# Minibinder design against a Rhodotorula YCII-related protein

The target is a YCII-related domain-containing protein from Rhodotorula, and the sequence used may be a single domain of it. The site is a mostly helical surface, which the 94-residue binder meets with its first two helices and the loop between them.

Target sequence: MSGPAHSAPAPYGPNVWDVPLPKPADEMKVFHGVLPDFKEGSKRMECRAAHIVYAKVAFQRGWIISGGAIFADEDSTEMVGSWILLRAESLKQARSLLEQDVYTTGGAWDPSQFELRPIAIAPLAQEGDGGSFAAYLESAKK

Starting binder: MIEDLSKDAQEVFKQFKSSLDFGKKHPNQNMSEETTNEMVFVIYYDTKEFLEELLENGKISEEEYEKVMELVREEIKKEFGEDVLEYVEEEEEQ

This is the structural model for those sequences.
Amino acid sequence: MSGPAHSAPAPYGPNVWDVPLPKPADEMKVFHGVLPDFKEGSKRMECRAAHIVYAKVAFQRGWIISGGAIFADEDSTEMVGSWILLRAESLKQARSLLEQDVYTTGGAWDPSQFELRPIAIAPLAQEGDGGSFAAYLESAKK
Amino acid sequence: MIEDLSKDAQEVFKQFKSSLDFGKKHPNQNMSEETTNEMVFVIYYDTKEFLEELLENGKISEEEYEKVMELVREEIKKEFGEDVLEYVEEEEEQ
Repeated sequence: MSGPAHSAPAPYGPNVWDVPLPKPADEMKVFHGVLPDFKEGSKRMECRAAHIVYAKVAFQRGWIISGGAIFADEDSTEMVGSWILLRAESLKQARSLLEQDVYTTGGAWDPSQFELRPIAIAPLAQEGDGGSFAAYLESAKK
Repeated sequence: MIEDLSKDAQEVFKQFKSSLDFGKKHPNQNMSEETTNEMVFVIYYDTKEFLEELLENGKISEEEYEKVMELVREEIKKEFGEDVLEYVEEEEEQ
């Protein structure tokens, strides 16, 4: 919520994700996040539409690689938070971006419960598209 | 009247209004016309999916489904105007 967002290259607007990546996507660090909703009074459903349209921009610009809802248990459709894979220059920037997401500012996610970790996503090649077993082994080294 | 519908239908409409009110009352998000259209469409689509699930599970009738959808469209028109409603209806046809 304060100066850590300084790594964003454009002025903050209502959509924190609407700025270009500062580096090519393959040079960005990647983070995994578990982003719980407030246990009581979460505004997830109220914020959802705004979050979706803003997250579309995050996907298009390459900030968000993947993400979705976390269910209360395997037999439930009750959403209790989000999981996310995102690009950022640092853990601090990753947290700052998520704290400015409309799910946070609108009262859906509880930022005191954010769990963020730096990760690597294993690159995998598919056979049949110019991929051989040798190409697959080369991609798996990363 | 919304009060004449089942509790399940009323709850879906309440959630719809809550979501629509959030989007309306937070214009300081500086949403463009395009982003506003998309947001309202997501709210509309979500509401429709909730009602379809209730219909499939026998918790509301087809008549209740259609009545709630009518109220949804009226509310969108009231709060966001005819142009936004037209966008939503055209996007649904896609």

At the start, binder helix 2 lies along a nonpolar strip formed by target A49, A50, I52 and V53, with salt bridges to the flanking R48 and K56. Helix 1 meets target M45, E46, C47, V102 and G106, and the loop touches target Y54.

All structures and binding changes here are computed by a model, and none is measured. Each trial mutates the template, the best binder so far, and is compared with it.

## Trial 1: M39H

Binder M39, in helix 2, rests on target A49, A50 and V53. M39H is predicted to impair binding. The variant has no reliable pose, but a polar, rigid imidazole is probably a poor substitute for methionine on this nonpolar strip.

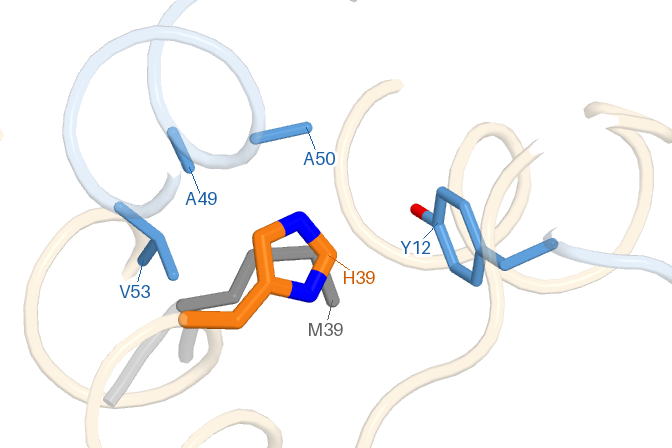
M39H beside target A49, A50 and V53, with the old side chain gray, the new one orange and target residues blue. Dashes in these pictures mark polar contacts in a single prediction; the text counts only contacts that most of the models share.

## Trial 2: N30D/E38N

Binder N30, in helix 1, has no consistent target contact, while E38 in helix 2 forms a salt bridge with target K56. The double change seems to hurt predicted binding, and the model cannot place the variant with confidence. Asparagine lacks the charge to pair with K56, a plausible cost, though N30D may also contribute.

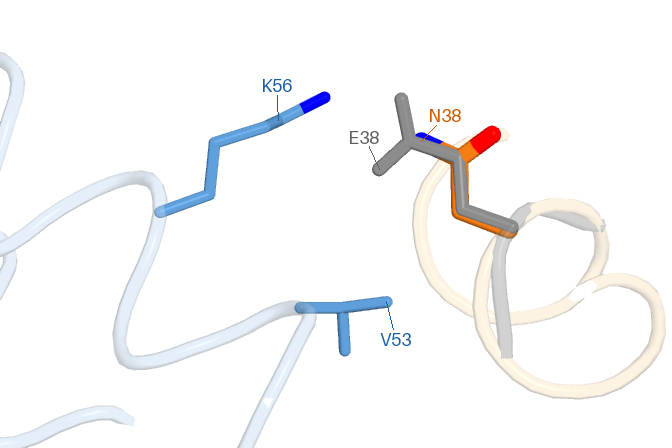
E38N, laid onto the template's pose, with target V53 and K56.

## Trial 3: Q15I/M31F

Binder Q15, in helix 1, grazes target M45 and E46, and M31 in the loop leans on target Y54. With Q15I/M31F, binding is expected to decrease. Both new side chains are less flexible than the old ones, but the pose is uncertain and neither mutation can be singled out.

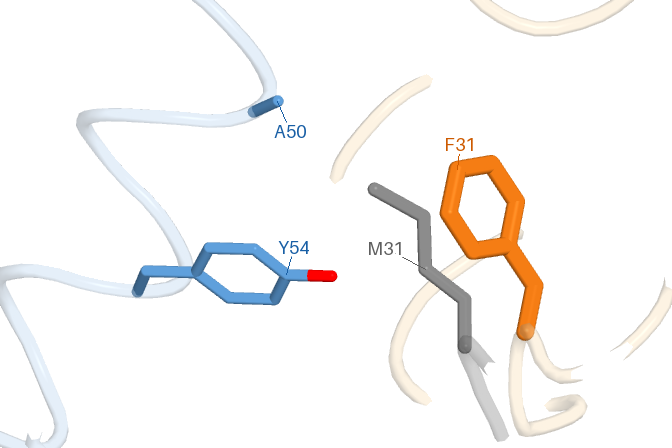
M31F, laid onto the template's pose, with target A50 and Y54.

## Trial 4: M39P

Proline replaces the helix 2 methionine that covers target A49, A50 and V53. M39P appears to impair modelled binding severely, and no dependable pose emerges. Proline has little reach and no backbone NH for helical hydrogen bonding, so it likely both uncovers the strip and distorts the helix.

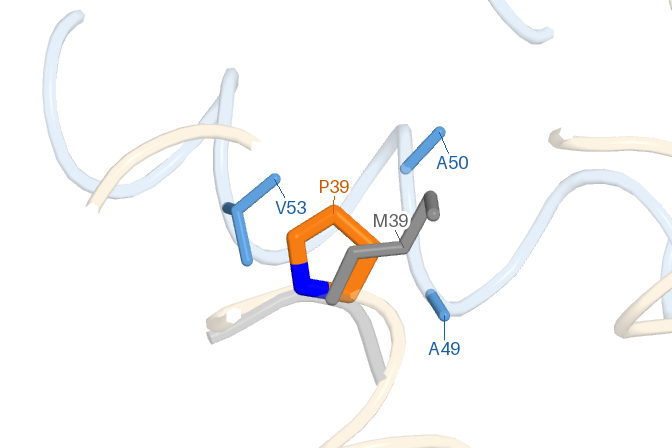
M39P, laid onto the template's pose, with target A49, A50 and V53.

## Trial 5: S18F

Binder S18, in helix 1, sits against target E46. The S18F change is predicted to hurt badly. The binder's placement becomes uncertain, perhaps because a broad, rigid, nonpolar ring crowds the glutamate while offering its charge no partner.

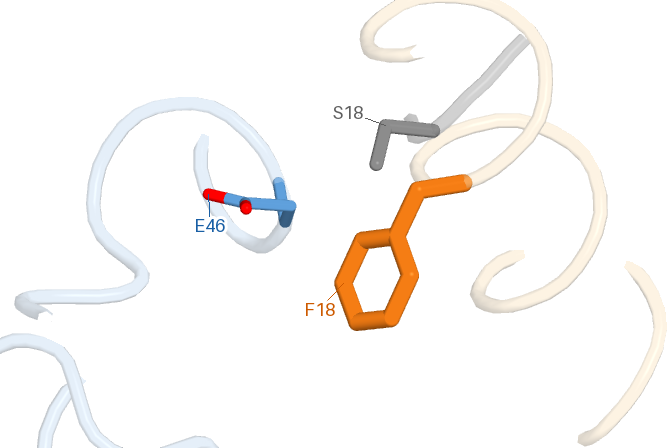
S18F beside target E46.

## Trial 6: T35Q

Binder T35, in helix 2, touches target V53. With T35Q, binding is expected to increase greatly, and the variant becomes the template. Q35 still touches V53, and binder M31 now reaches that valine too. Glutamine is longer and suits a helix better than β-branched threonine, which may let this end of helix 2 and the loop settle around V53.

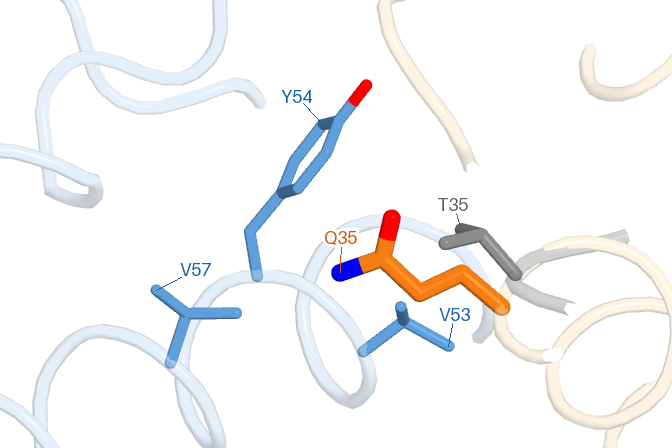
T35Q with target V53, Y54 and V57.

## Trial 7: H26F

Binder H26, in helix 1, lies against target Y12. H26F appears to have essentially no effect on predicted binding and is not kept. F26 retains Y12 and adds target V102. Either ring seems acceptable here, and the contacts do not explain why the extra packing brings no gain.

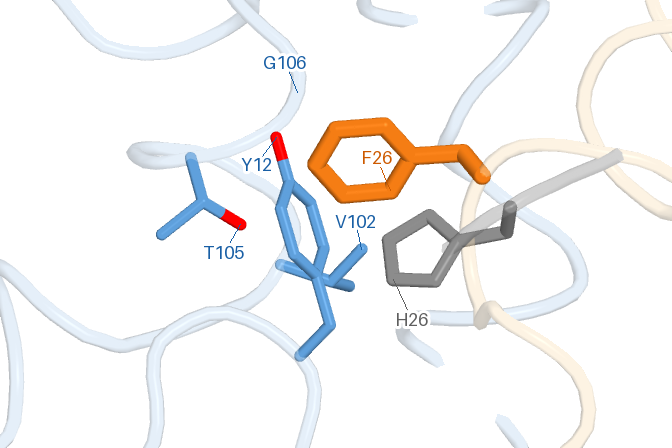
H26F with target Y12, V102, T105 and G106.

## Trial 8: D46Y

Binder D46, in helix 2, lies against target R48 and forms a salt bridge with it. The D46Y change seems to hurt in the model. Y46 touches both R48 and target I52, but the salt bridge is gone. The charge pair is probably worth more than the added nonpolar contact.

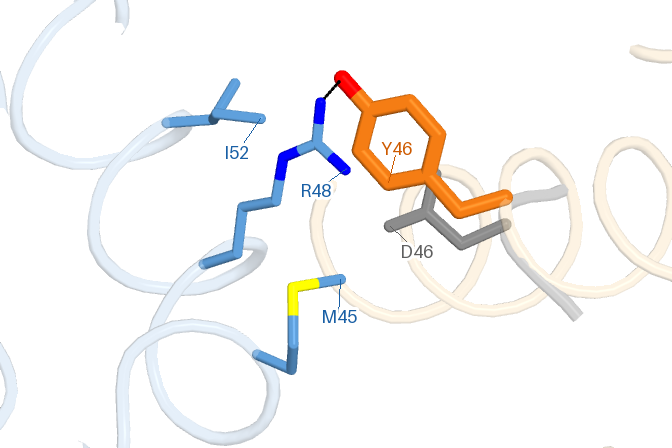
D46Y with target M45, R48 and I52.

## Trial 9: E38P

Proline takes the place of binder E38, the partner of target K56. With E38P, binding is expected to fall steeply. No trustworthy pose is found. The mutation removes the negative charge and probably disrupts helix 2 as well.

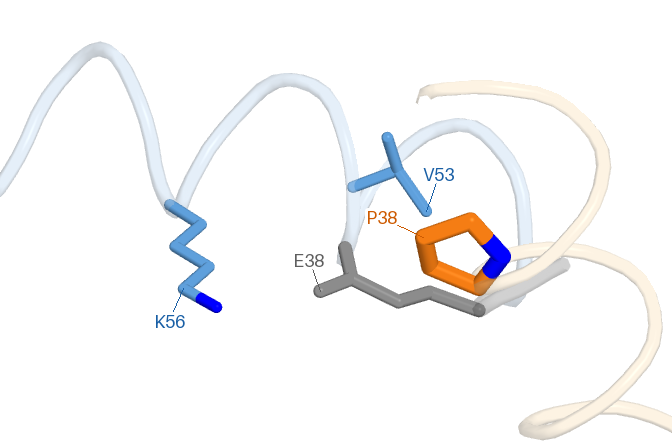
E38P with target V53 and K56.

## Trial 10: E38R

Arginine replaces the same glutamate, opposite target K56. E38R is predicted to impair binding severely, again leaving the pose unresolved. Arginine is comfortable in helices, so the likely cause is an attraction turned into a repulsion. Loss of the acid is also common to E38N and E38P.

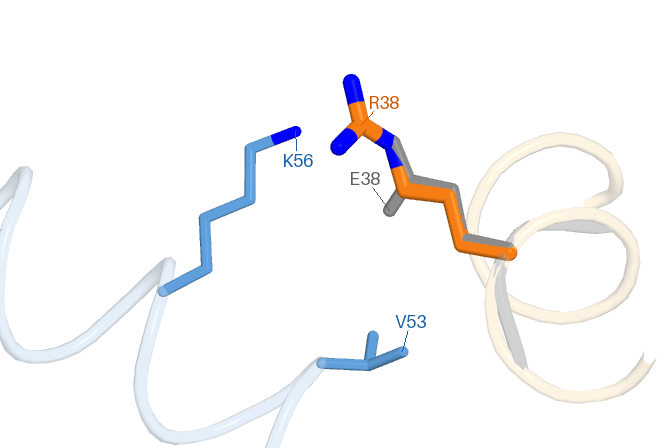
E38R, laid onto the template's pose, with target V53 and K56.

## Trial 11: F22Y

Binder F22, in helix 1, nestles among target Y12, E46, C47, V102 and G106. The F22Y change seems to hurt computed binding. Of those contacts, Y22 keeps only E46 and C47. The added hydroxyl may be too polar or too long for the space by V102 and G106, displacing the ring.

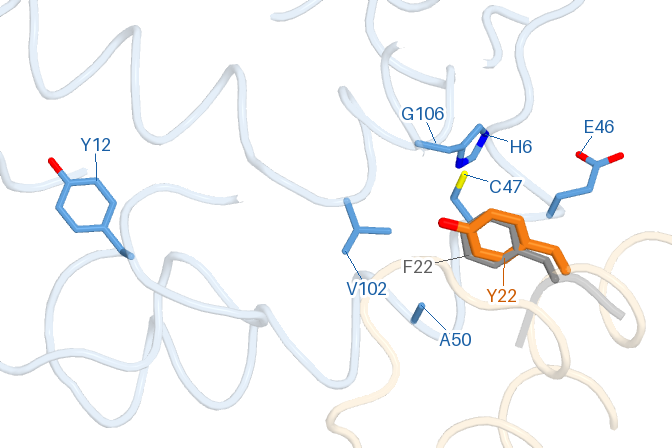
F22Y with target Y12, E46, C47, V102 and G106.

## Trial 12: S18K

Lysine replaces the helix 1 serine next to target E46. With S18K, binding is expected to increase, and the mutation joins T35Q in the template. K18 lies against E46 without a modelled salt bridge. Its positive charge probably still complements the glutamate, and its slender chain can bend away where the S18F ring could not.

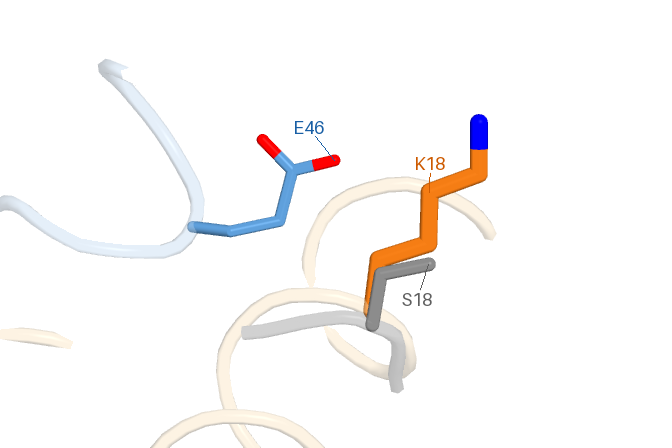
S18K beside target E46.

## Trial 13: F22V

In the new template, binder F22 contacts target E46, C47, V102 and G106. F22V appears to impair predicted binding severely. V22 reaches only E46, and binder Q15 loses its contact with target M45. Valine is nonpolar but evidently too short to fill the space, and helix 1 may sit less snugly as a result.

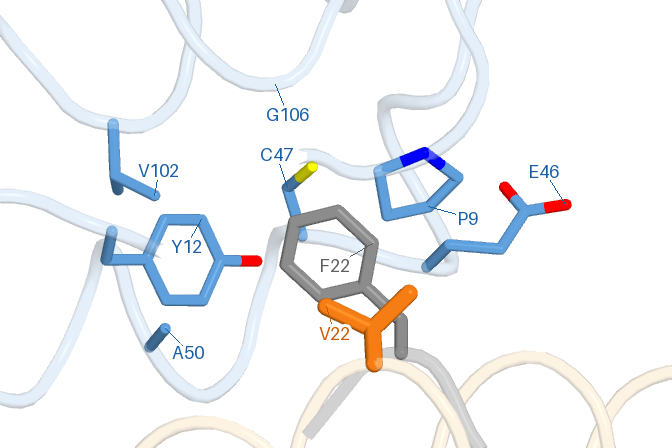
F22V with target E46, C47, V102 and G106.

## Trial 14: F22H

Histidine replaces the phenyl ring that spans target E46, C47, V102 and G106. The F22H change is predicted to hurt. H22 keeps E46 and C47 and both touches and hydrogen-bonds to target Y12, yet it loses V102 and G106. All three replacements of F22 give up those two contacts, suggesting that they need a large, wholly nonpolar ring.

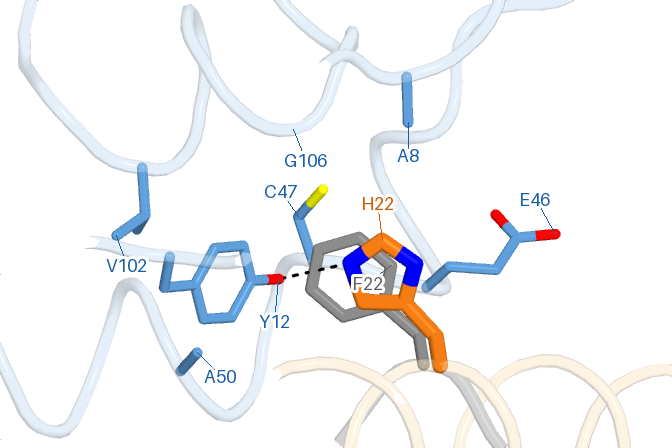
F22H with target Y12, E46, C47, V102 and G106.

## Trial 15: Q15V/N30I

In helix 1, binder Q15 now rests on target M45, and N30 hydrogen-bonds to the backbone of target G13. With Q15V/N30I, binding is expected to drop sharply. V15 only brushes M45, while I30 touches target Y12 and makes a backbone-to-backbone hydrogen bond with G13. Binder Q29 also gains target N15 and Y54. Weaker cover of M45, or two β-branched residues in one helix, could outweigh these gains, but the mutations cannot be separated.

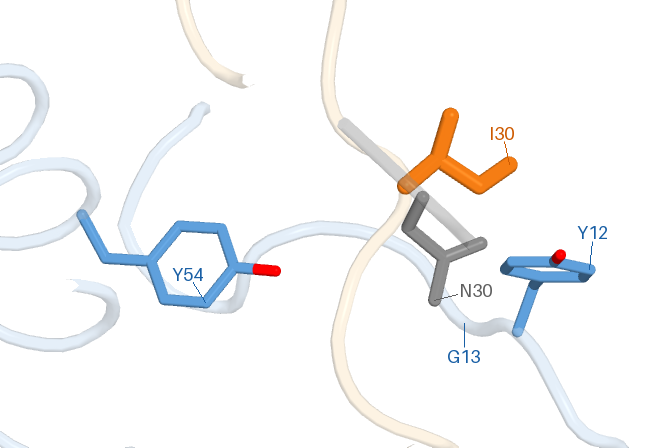
N30I with target Y12, G13 and Y54.

## Trial 16: M39F

Binder M39 covers target A49 and A50 in this template. M39F appears to impair binding in the model. F39 touches the same alanines, while binder F22 trades target V102 for P11 and binder D46 gains packing against target R48. The ring may shift the binder enough to unseat F22. Together with M39H and M39P, this suggests that the strip prefers a flexible nonpolar chain.

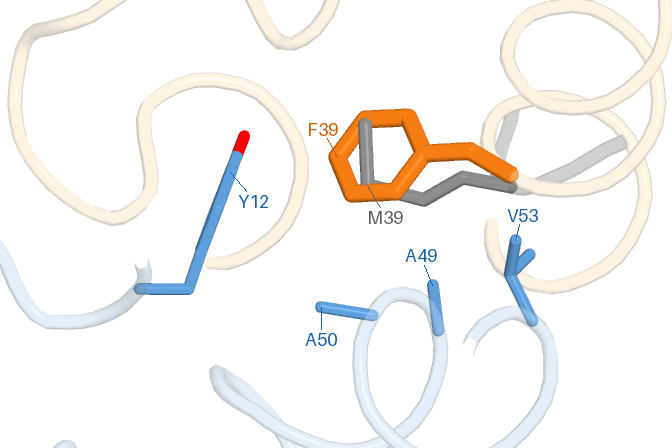
M39F with target Y12, A49, A50 and V53.

## Trial 17: Q29F/V42A

Binder Q29, in helix 1, touches target Y12, and V42 in helix 2 spans target A49 and I52. The double change seems to hurt predicted binding. F29 moves onto target A50 and Y54, while A42 keeps only A49. Uncovering I52 is a plausible cost, though neither mutation is tested alone.

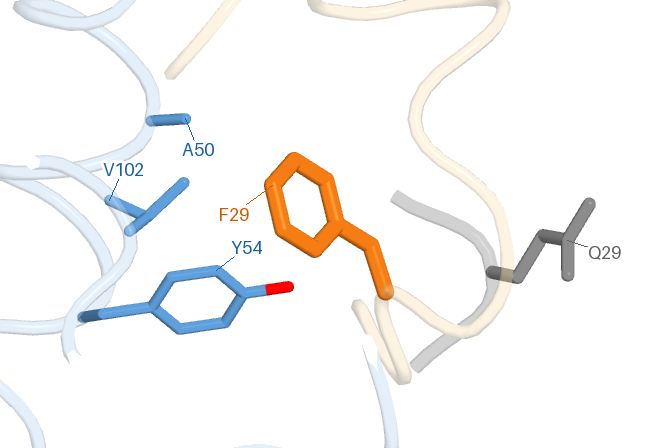
Q29F, with the old binder laid onto the new pose, beside target A50, Y54 and V102.

## Trial 18: P27G/N30H

In helix 1, binder P27 lies on target A50 and Y54 and hydrogen-bonds to Y54 through its backbone, while N30 bonds to the backbone of target G13. With P27G/N30H, binding is expected to increase, and both mutations are kept. G27 has no lasting target contact, and H30 rests on target P14. In this design, binder H26 touches P14 and Y54 and hydrogen-bonds to Y54. Removing the proline may free the end of helix 1 to rearrange, or the histidine–proline packing may help, but credit belongs only to the pair.

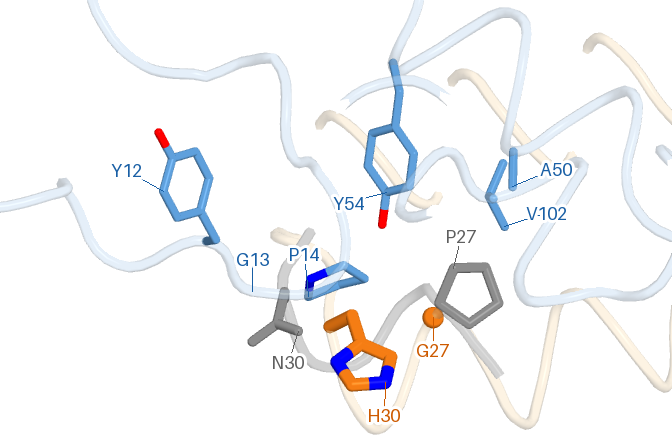
P27G/N30H with target G13, P14, A50 and Y54.

## The resulting design

The best design is S18K/P27G/N30H/T35Q. It is predicted to bind far better than the starting binder, and its interface is modelled with confidence.

Final binder: MIEDLSKDAQEVFKQFKKSLDFGKKHGNQHMSEEQTNEMVFVIYYDTKEFLEELLENGKISEEEYEKVMELVREEIKKEFGEDVLEYVEEEEEQ

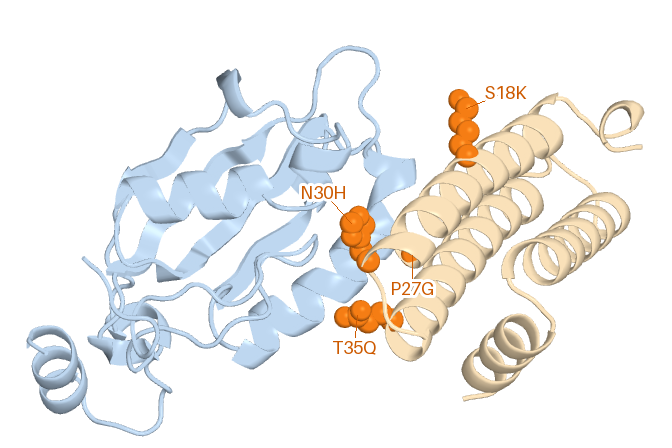
The final complex, with the target pale blue, the binder pale orange and the side chains that differ from the start as orange spheres.

## What the target wants from a binder

The predictions favor nonpolar side chains of the right shape at the center. Binder position 22 does best with phenylalanine reaching target V102 and G106, and position 39 with methionine over target A49 and A50. Binder V42 and I43 extend that cover, and F50 and Q15 meet target M45, whose backbone hydrogen-bonds to binder S19. These supporting residues are not tested individually.

At the edges, the model prefers complementary charges: acids at binder 38 and 46 for target K56 and R48, and lysine at 18 beside target E46. Glutamine at 35, against target V53, gives the largest predicted gain. The G27/H30 pair is favored near target P14 and Y54, and position 26 tolerates either aromatic ring tried.

The predictions argue against proline within helix 2, losing either acid, phenylalanine at 18 or 39, and a smaller or more polar residue at 22. New contacts do not seem to repay the loss of a salt bridge or of F22's nonpolar packing.